The starting design is an antibody Fv that sits across the strands and C-terminal tail of an HMA domain-containing protein from Alicyclobacillaceae, mainly through its heavy-chain loops. All structures and effects described here come from computation, and none from experiment.

Target: MSIANILIRKAAADEVRSVSTALNALSGVERAVVDLSTNRISVEFEDDVVNLNQLRKTVQAHGIDVLSEWKEPF

Starting design: VH: QITLKESGPTLVKPTQTLTLTCTVSGFSVEFFGIHWIRQPPGKALEWLGVIRQFDKKHYNAAFMSRLTITKDNSKNQVVLTMNNMDPVDTATYYCARRTDTSTAFEYWGQGTLVTVSS VL: DIQMTQSPSSLSASVGDRVTITCKASQDIDKKLAWYQQKPGKAPKLLIYDASNRLTGVPDRFSGSGYGTDFTFTISSLQPEDIATYFCQQSGGGTITFGQGTKLEIK

Computed backbone of the complex, before any changes:
Amino acid sequence: MSIANILIRKAAADEVRSVSTALNALSGVERAVVDLSTNRISVEFEDDVVNLNQLRKTVQAHGIDVLSEWKEPF
Amino acid sequence: QITLKESGPTLVKPTQTLTLTCTVSGFSVEFFGIHWIRQPPGKALEWLGVIRQFDKKHYNAAFMSRLTITKDNSKNQVVLTMNNMDPVDTATYYCARRTDTSTAFEYWGQGTLVTVSS
Amino acid sequence: DIQMTQSPSSLSASVGDRVTITCKASQDIDKKLAWYQQKPGKAPKLLIYDASNRLTGVPDRFSGSGYGTDFTFTISSLQPEDIATYFCQQSGGGTITFGQGTKLEIK
């Protein structure tokens, strides 16, 4: 299990709920949480089932610009 | 403004358990890992461990048998517990947060000196 | 476990001098090395991360270089306020290890 950090543009609460629901429904994603105060998404995921690119694309599909994404070191 | 502050007892007797609390403001411990690092007087810093998102933990192997790191997201606090303290564990203890994209520590607490003696 | 060997352990120099401090890692750590300044009674201050990136607000006289196992920290023109202990930190092997430090004094 790895942790992804995804930095997004400032988003409305309904956009955030939509993307959170979509990420939590993905195969290989254990949990996803969003911090509206810093526009960050943390995702716990299984590397051999889903990757950063798929997580980014899921966020983008809900109309939210992704500024950057990276795996949490350690 | 990002701040971290360590608090807890400054004197501990050998064999006792140390409990230190890191209180954080300016960011949420739910989304950023908090590291514990100590410095024995006149010696190099030693990394003890981290607790990060989703309560994921990673401990230095040298300390993992007696080290526990927990957190309370609602209080924005991280707690270090170290069992079976010995005089060699006398050190200044720091909590710290890394930069966004590296494992360098940009933000440090002021540190708290823990003395272990009879 | 990755050990960091720092040289020299202490150093005395004059204001305006070029100061060079080195760290050697026992294993390849890519560029995952940081440099810190620490003054007595204070927490460490991050100067450089990823071997060569200065943190915002760090003066240009501080620089770092290196890759793999051999890393160098340089103060191009020593200032009086630079009296401190300097040390490196690696994060390249899934662990974190600090160098023992270089105590820098002004003549």

H: and L: mark the binder's heavy and light chains, and target residues have no prefix. Numbering runs sequentially along each chain.

In CDR-H2, H:Phe54 lies on a strand patch formed by Ile3, Arg31, Val33, Ser42, Val43 and Glu44, while H:Gln53 hydrogen-bonds to Asn5 and Ser42. Salt bridges join H:Lys56 to Glu44, H:Arg98 to Glu72 and H:Asp100 to Arg40. The target's terminal Phe74 rests against H:His58, H:Thr103 and L:Ile96. Each candidate is built on the current lead, initially this design, and compared with it.

## Candidate 1

What does H:p.Phe32Asp/H:p.Arg52Val/H:p.Phe54Leu do?

It is expected to reduce affinity greatly. H:Phe32 originally leans on Arg40, H:Arg52 on Glu72 and H:Phe54 on the strand patch. Every replacement is smaller, so lost packing is plausible, but the candidate cannot be placed reliably and no single substitution can be blamed.

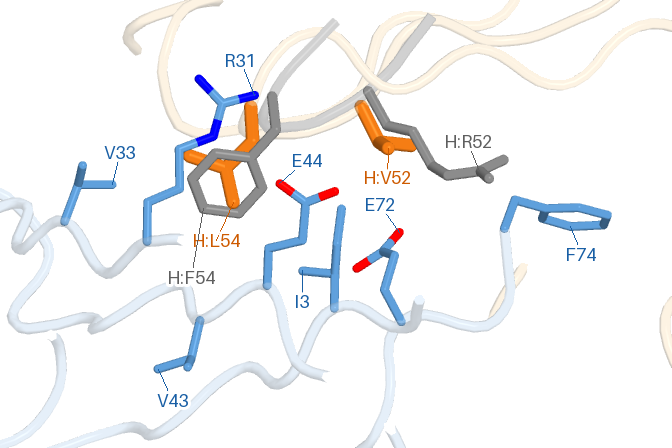
H:p.Phe54Leu and H:p.Arg52Val near Ile3, Val33 and Glu72, with old side chains gray, new ones orange and target residues blue. In every panel, a dashed line is a polar contact in that particular model; the discussion ignores those that don't recur across predictions.

## Candidate 2

How does H:p.Phe54Glu/H:p.Arg98Thr/L:p.Gly94Ala fare?

It ranks lower. H:Glu54 pairs with Arg31, but gives up the ring's broad packing and brings a negative charge close to Glu44. H:Thr98 loses the Glu72 salt bridge, while L:Ala94 only grazes Phe74, as glycine does. The binder also shifts, moving H:Phe31 from Val33, Val34 and Asp35 to Arg40 and Trp70. The new charge pair apparently cannot offset these changes.

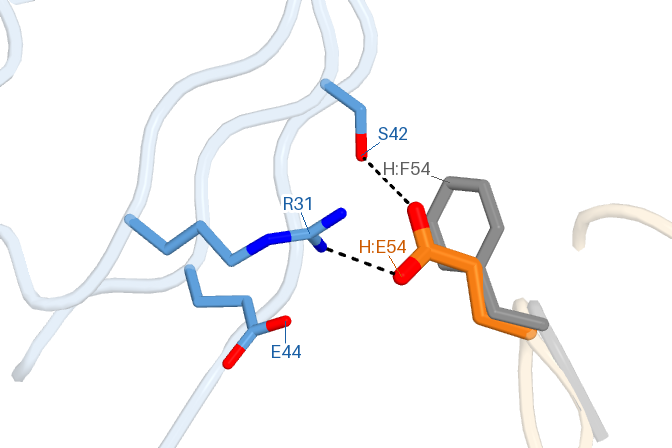
H:p.Phe54Glu beside Arg31, Ser42 and Glu44, with the old binder laid onto the new pose.

## Candidate 3

What follows from H:p.Arg98Met alone?

It is predicted to be harmless but no improvement, so it is not kept. Methionine preserves packing against Pro73 without the Glu72 salt bridge, suggesting that this charge pair is dispensable. Elsewhere, H:Phe32 gains contact with Thr38, while H:Asp100 loses its bonds to Arg40 and Trp70 and H:Thr103 leaves Phe74.

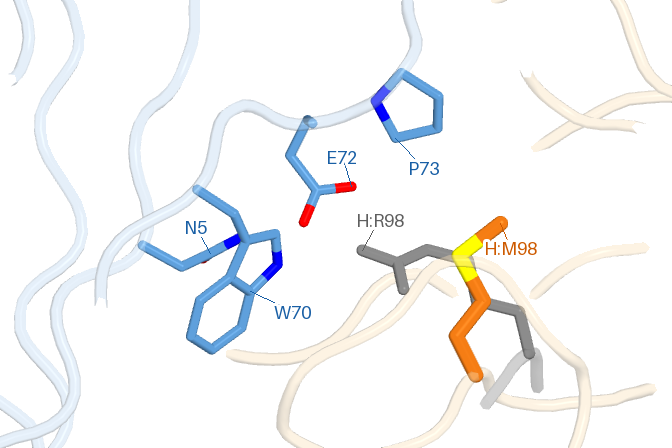
H:p.Arg98Met near Trp70, Glu72 and Pro73.

## Candidate 4

Where does H:p.Lys56Asn/H:p.His58Arg rank?

It ranks higher and becomes the current lead. H:Asn56 stays against Ile3 but lacks lysine's salt bridge to Glu44. H:Arg58 still lies against Phe74 and adds a hydrogen bond to its backbone. Arginine's reach may suit the end of the target's tail, although the two substitutions are not tested separately.

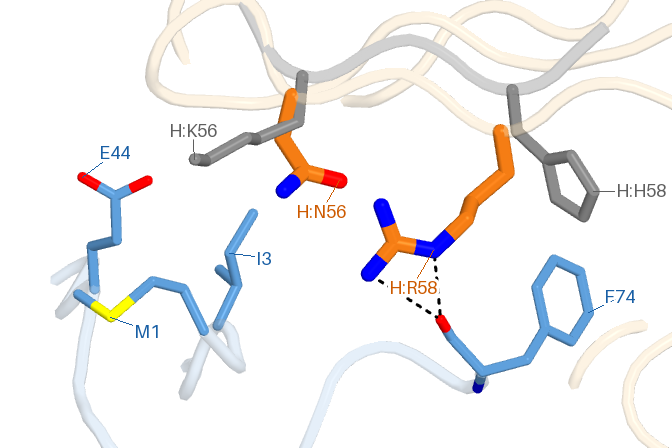
H:p.Lys56Asn and H:p.His58Arg with Ile3, Glu44 and Phe74.

## Candidate 5

What happens with H:p.Gln53Ser/H:p.Asn56Lys?

The result is a large predicted loss, with no dependable model of the complex. In the current lead, H:Gln53 touches Ile3 and hydrogen-bonds to Asn5 and Ser42, which serine may be too short to reach. Since the starting design accommodates H:Lys56, suspicion falls mainly on the missing glutamine.

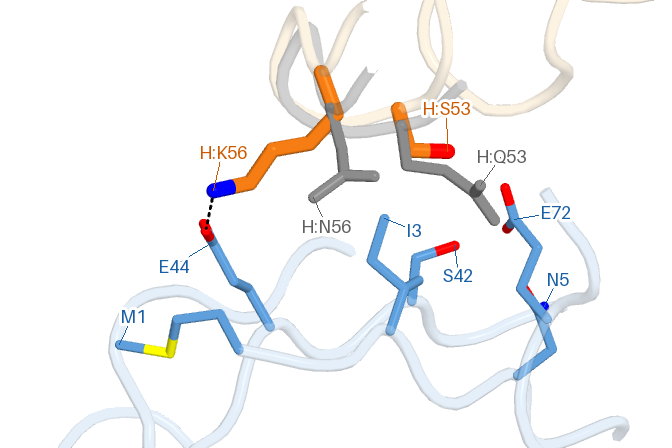
H:p.Gln53Ser and H:p.Asn56Lys near Ile3, Asn5, Ser42 and Glu44.

## Candidate 6

What is the effect of H:p.Phe54Tyr?

It is predicted to be very harmful. Tyrosine adds only a hydroxyl to the ring that covers the strand patch, yet no convincing binding position emerges. The site around Ile3, Val33 and Val43 may offer that hydroxyl neither room nor a hydrogen-bond partner.

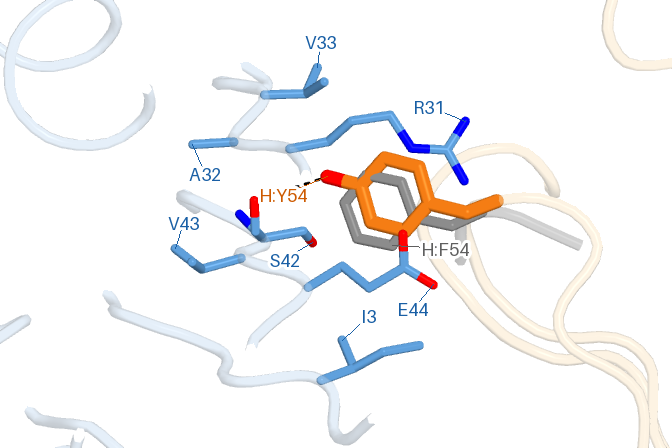
H:p.Phe54Tyr among Ile3, Arg31, Val33, Val43 and Glu44.

## Candidate 7

How does H:p.Gln53Ala/H:p.Asn56Lys compare?

It ranks far lower, and its placement is uncertain. Alanine's methyl group cannot reproduce glutamine's hydrogen bonds to Asn5 and Ser42. This again points to H:Gln53, though lysine also replaces H:Asn56 beside Ile3 and may contribute.

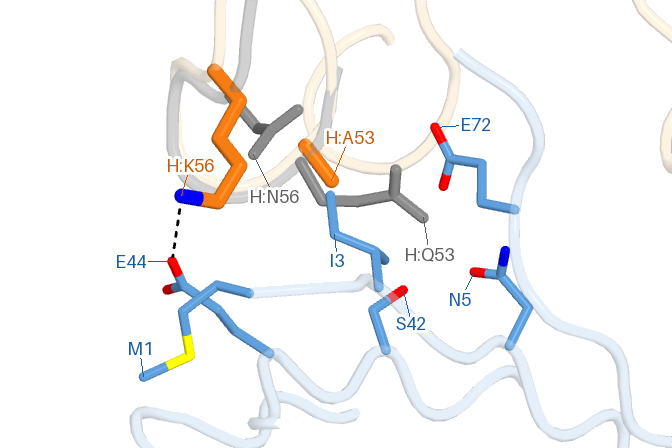
H:p.Gln53Ala and H:p.Asn56Lys with Ile3, Asn5, Ser42 and Glu44.

## Candidate 8

What comes of H:p.Gln53Asn/L:p.Gly94Met/L:p.Ile96Tyr?

The combination is expected to reduce affinity sharply. Asparagine retains the amide that meets Asn5 and Ser42, but on a shorter arm, and both CDR-L3 substitutions add bulk near Phe74. Poor reach or crowding could be responsible, and there is no trustworthy structure to distinguish them.

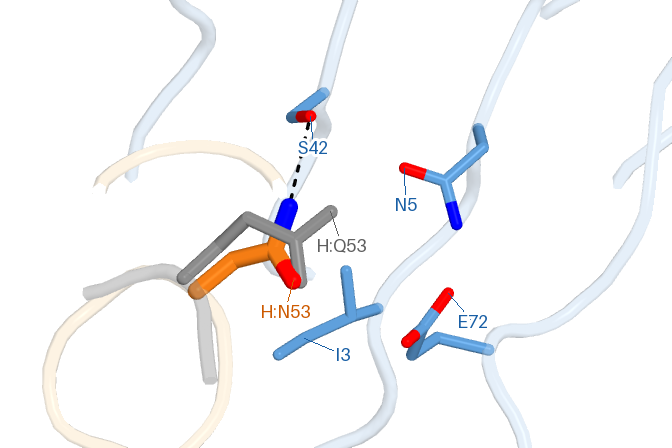
H:p.Gln53Asn beside Ile3, Asn5 and Ser42.

## Candidate 9

What does H:p.Asp100His do in CDR-H3?

It brings a large predicted loss. Aspartate forms a salt bridge with Arg40 and meets Trp70 through packing and a backbone hydrogen bond, whereas histidine hardly reaches either residue. H:Phe31 gains a backbone hydrogen bond to Arg40, but the positive H:Arg98 now sits near that arginine too. Attraction seems to have given way to repulsion.

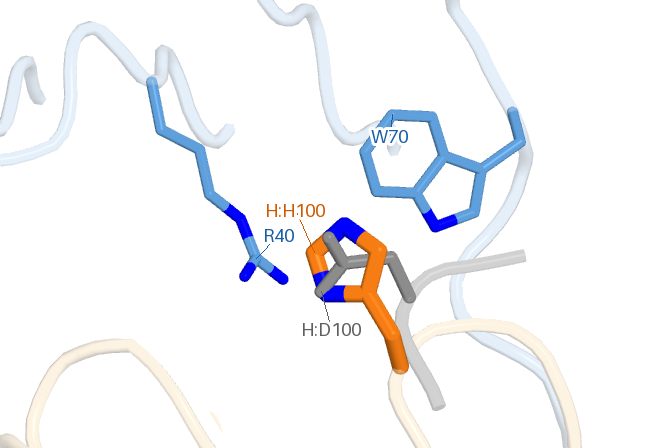
H:p.Asp100His with Arg40 and Trp70.

## Candidate 10

Where does H:p.Arg52Ser/H:p.Phe54Val/H:p.Asn56Asp stand?

It ranks much lower and yields no reliable complex. In the current lead, H:Arg52 contacts Ile3 and Glu72 and hydrogen-bonds to the backbone of Pro73 and Phe74. Serine probably falls short of these, valine would cover less of the strand patch, and H:Asp56 might repel Glu44. Their separate effects are unknown.

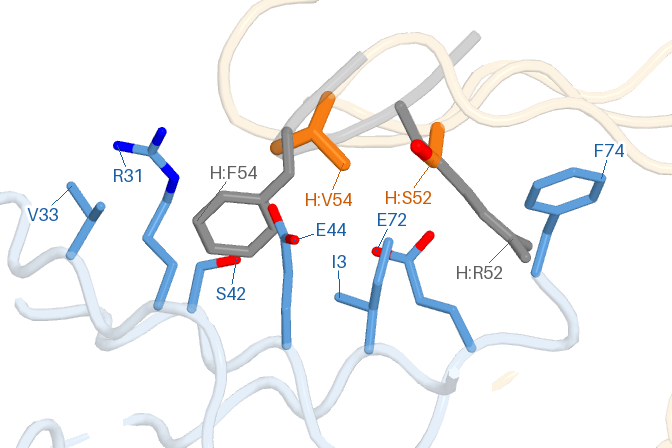
H:p.Phe54Val and H:p.Arg52Ser near Ile3, Val33, Glu72 and Phe74.

## Candidate 11

How does H:p.Arg52Leu/H:p.Thr101Gly/L:p.Asn53Thr turn out?

It is expected to enhance affinity, and all three substitutions are carried forward. H:Leu52 keeps the packing against Ile3 and Glu72 without arginine's hydrogen bonds, so a nonpolar side chain appears sufficient. H:Gly101 largely withdraws from Trp70, and neither L:Asn53 nor L:Thr53 contacts the target consistently.

Nearby, H:Asn56 gains a hydrogen bond to Glu44, while H:Trp47 leaves Phe74 and H:Asp100 loses its backbone bond to Trp70. These mixed changes do not clearly explain the gain.

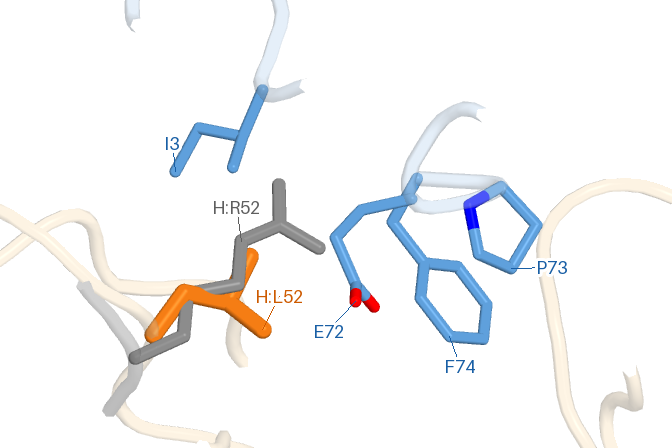
H:p.Arg52Leu with Ile3, Glu72, Pro73 and Phe74.

## Candidate 12

What changes with H:p.Asp100Gln?

This substitution is predicted to be strongly harmful. Glutamine still rests on Trp70 but, being neutral, cannot form the salt bridge to Arg40. New contacts of H:Phe32 with Thr38 and H:Trp47 with Phe74 do not compensate, which suggests that the negative charge matters most here.

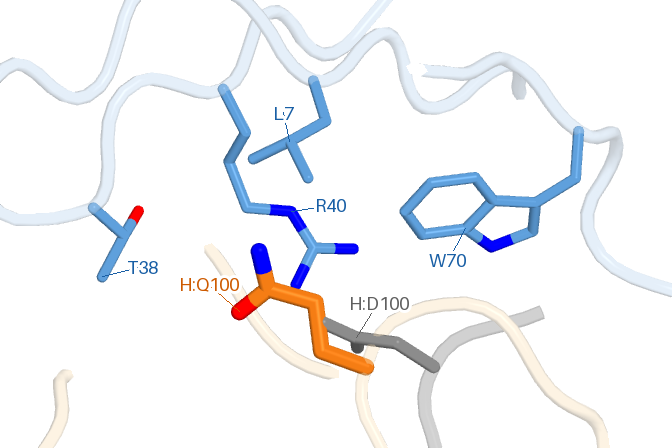
H:p.Asp100Gln near Thr38, Arg40 and Trp70.

## Candidate 13

What results from H:p.Gln53Tyr/H:p.Gly101Phe?

A large predicted loss follows, and the binder's position cannot be established. Tyrosine may not fit where glutamine bonds to Asn5 and Ser42, and phenylalanine may crowd Trp70, which glycine only brushes. Either or both could be the cause.

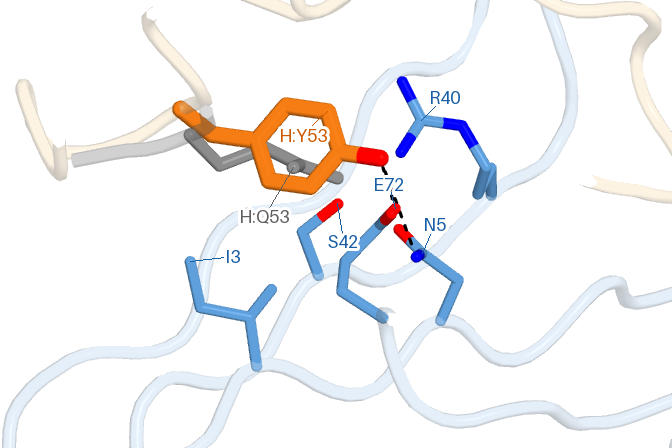
H:p.Gln53Tyr beside Ile3, Asn5 and Ser42.

## Candidate 14

How does H:p.Arg98Met behave on the current lead?

Here it is predicted to be helpful and is kept. As in candidate 3, methionine holds Pro73 and gives up the Glu72 salt bridge. This time, however, H:Asp100 stays paired with Arg40, and the framework residue H:Trp47 regains Phe74. That difference may explain why the same substitution is neutral in one background and favorable in another.

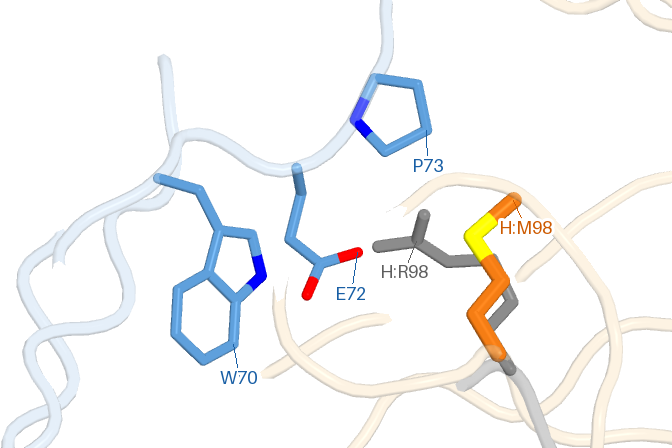
H:p.Arg98Met with Trp70, Glu72 and Pro73.

## Candidate 15

What does H:p.Gly101Leu bring?

It is expected to reduce affinity. Despite its size, leucine only skims Leu7, Ser68 and Trp70. H:His35 and H:Val50 gain contact with Phe74, and H:Met98 with Trp70, but H:Asp100 leaves Trp70 and H:Arg58 loses its hydrogen bond to Phe74. The added bulk seems to disturb existing contacts while making little of its own.

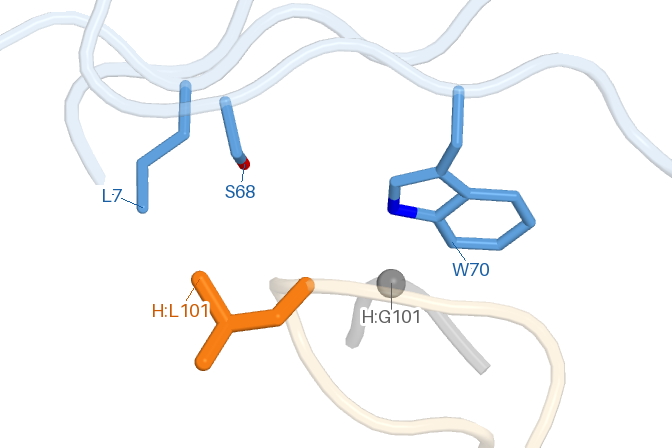
H:p.Gly101Leu near Leu7, Ser68 and Trp70.

## Candidate 16

How does H:p.Arg58Trp rank?

It ranks lower. In the current lead, arginine hydrogen-bonds to the backbone at both ends of the target, Met1 and Phe74. Tryptophan retains only the packing against Phe74, and H:Met98 slips off Pro73. Aromatic surface appears to be a poor substitute for those bonds.

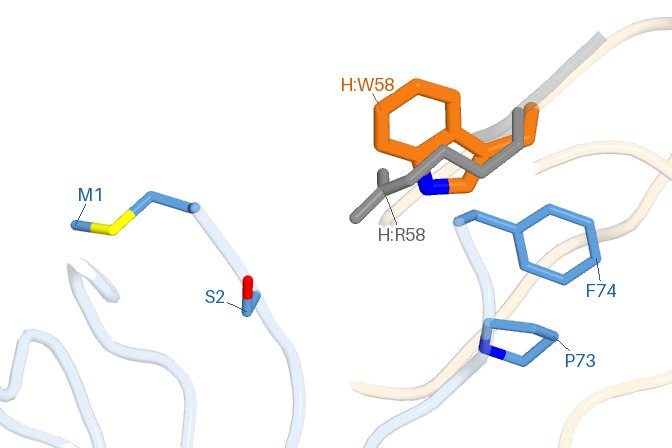
H:p.Arg58Trp with Met1, Pro73 and Phe74.

## Candidate 17

What is the outcome of H:p.Asn56Tyr/H:p.Arg58Ile/H:p.Asp100Trp?

The predicted loss is large. H:Tyr56 keeps Ile3 but drops the hydrogen bond to Glu44. H:Ile58 meets Pro73 instead of Met1 and Phe74, and H:Trp100 spreads over Leu7, Arg40 and Trp70 with no salt bridge. Packing apparently cannot replace these polar links, and the other substitutions of H:Asp100 suggest that its removal could account for much of the loss.

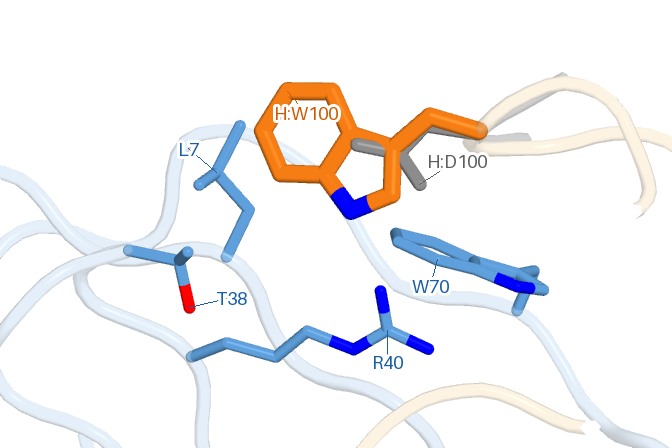
H:p.Asp100Trp beside Leu7, Arg40 and Trp70.

## Candidate 18

What effect does H:p.Asn56Glu/L:p.Thr95Ile have?

The pair is predicted to be harmful. H:Glu56 still touches Ile3 but replaces the hydrogen bond to Glu44 with a close approach of like charges, a likely source of repulsion. L:Ile95 loses threonine's faint contact with Phe74, and the hydrogen bond from H:Arg58 to Phe74 also disappears, so the cause may be shared.

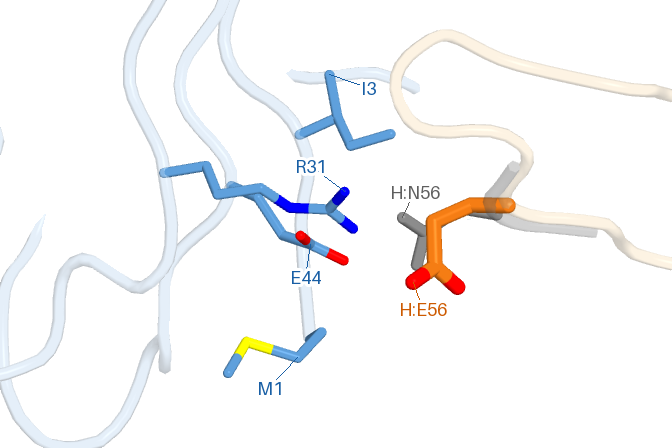
H:p.Asn56Glu near Ile3, Arg31 and Glu44.

## The resulting design

Which design ranks highest overall?

Candidate 14 does, ranking far higher than the start with a confidently predicted interface. It carries H:p.Arg52Leu/H:p.Lys56Asn/H:p.His58Arg/H:p.Arg98Met/H:p.Thr101Gly/L:p.Asn53Thr.

Final design: VH: QITLKESGPTLVKPTQTLTLTCTVSGFSVEFFGIHWIRQPPGKALEWLGVILQFDNKRYNAAFMSRLTITKDNSKNQVVLTMNNMDPVDTATYYCARMTDGSTAFEYWGQGTLVTVSS VL: DIQMTQSPSSLSASVGDRVTITCKASQDIDKKLAWYQQKPGKAPKLLIYDASTRLTGVPDRFSGSGYGTDFTFTISSLQPEDIATYFCQQSGGGTITFGQGTKLEIK

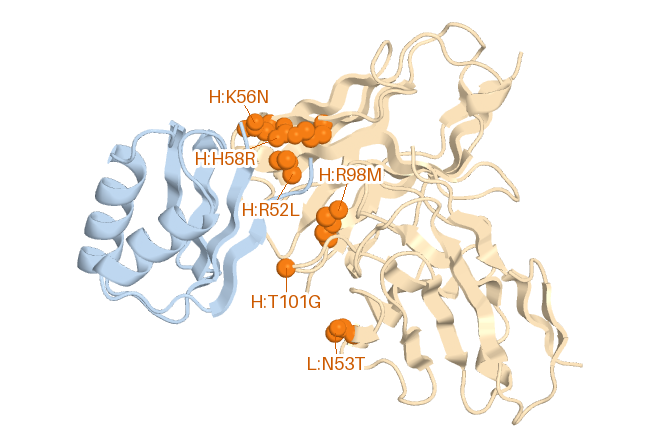
The final complex, with the target pale blue, the binder pale orange and side chains that differ from the start as orange spheres.

What does this target want from a binder?

The predictions most clearly favor the plain aromatic ring of H:Phe54 on the strand patch and the negative charge of H:Asp100 against Arg40, since single substitutions at either site bring large predicted losses. They also favor the long amide of H:Gln53 for Asn5 and Ser42, though that evidence comes only from combined substitutions.

Around this core, the preferred design has a neutral hydrogen-bond donor, H:Asn56, beside Glu44 and a long donor, H:Arg58, reaching the backbone of Met1 and Phe74. Nonpolar H:Leu52 lies against Ile3 and Glu72, H:Met98 covers Pro73, and H:Trp47 and L:Ile96 support Phe74. H:Phe31 and H:Phe32 extend the packing across the strands.

The predictions argue against adding a hydroxyl to H:Phe54 or removing its ring, resizing H:Gln53, neutralizing H:Asp100, placing an acid near Glu44, putting a bulky side chain in place of H:Gly101, or trading the hydrogen bonds of H:Arg58 for packing alone.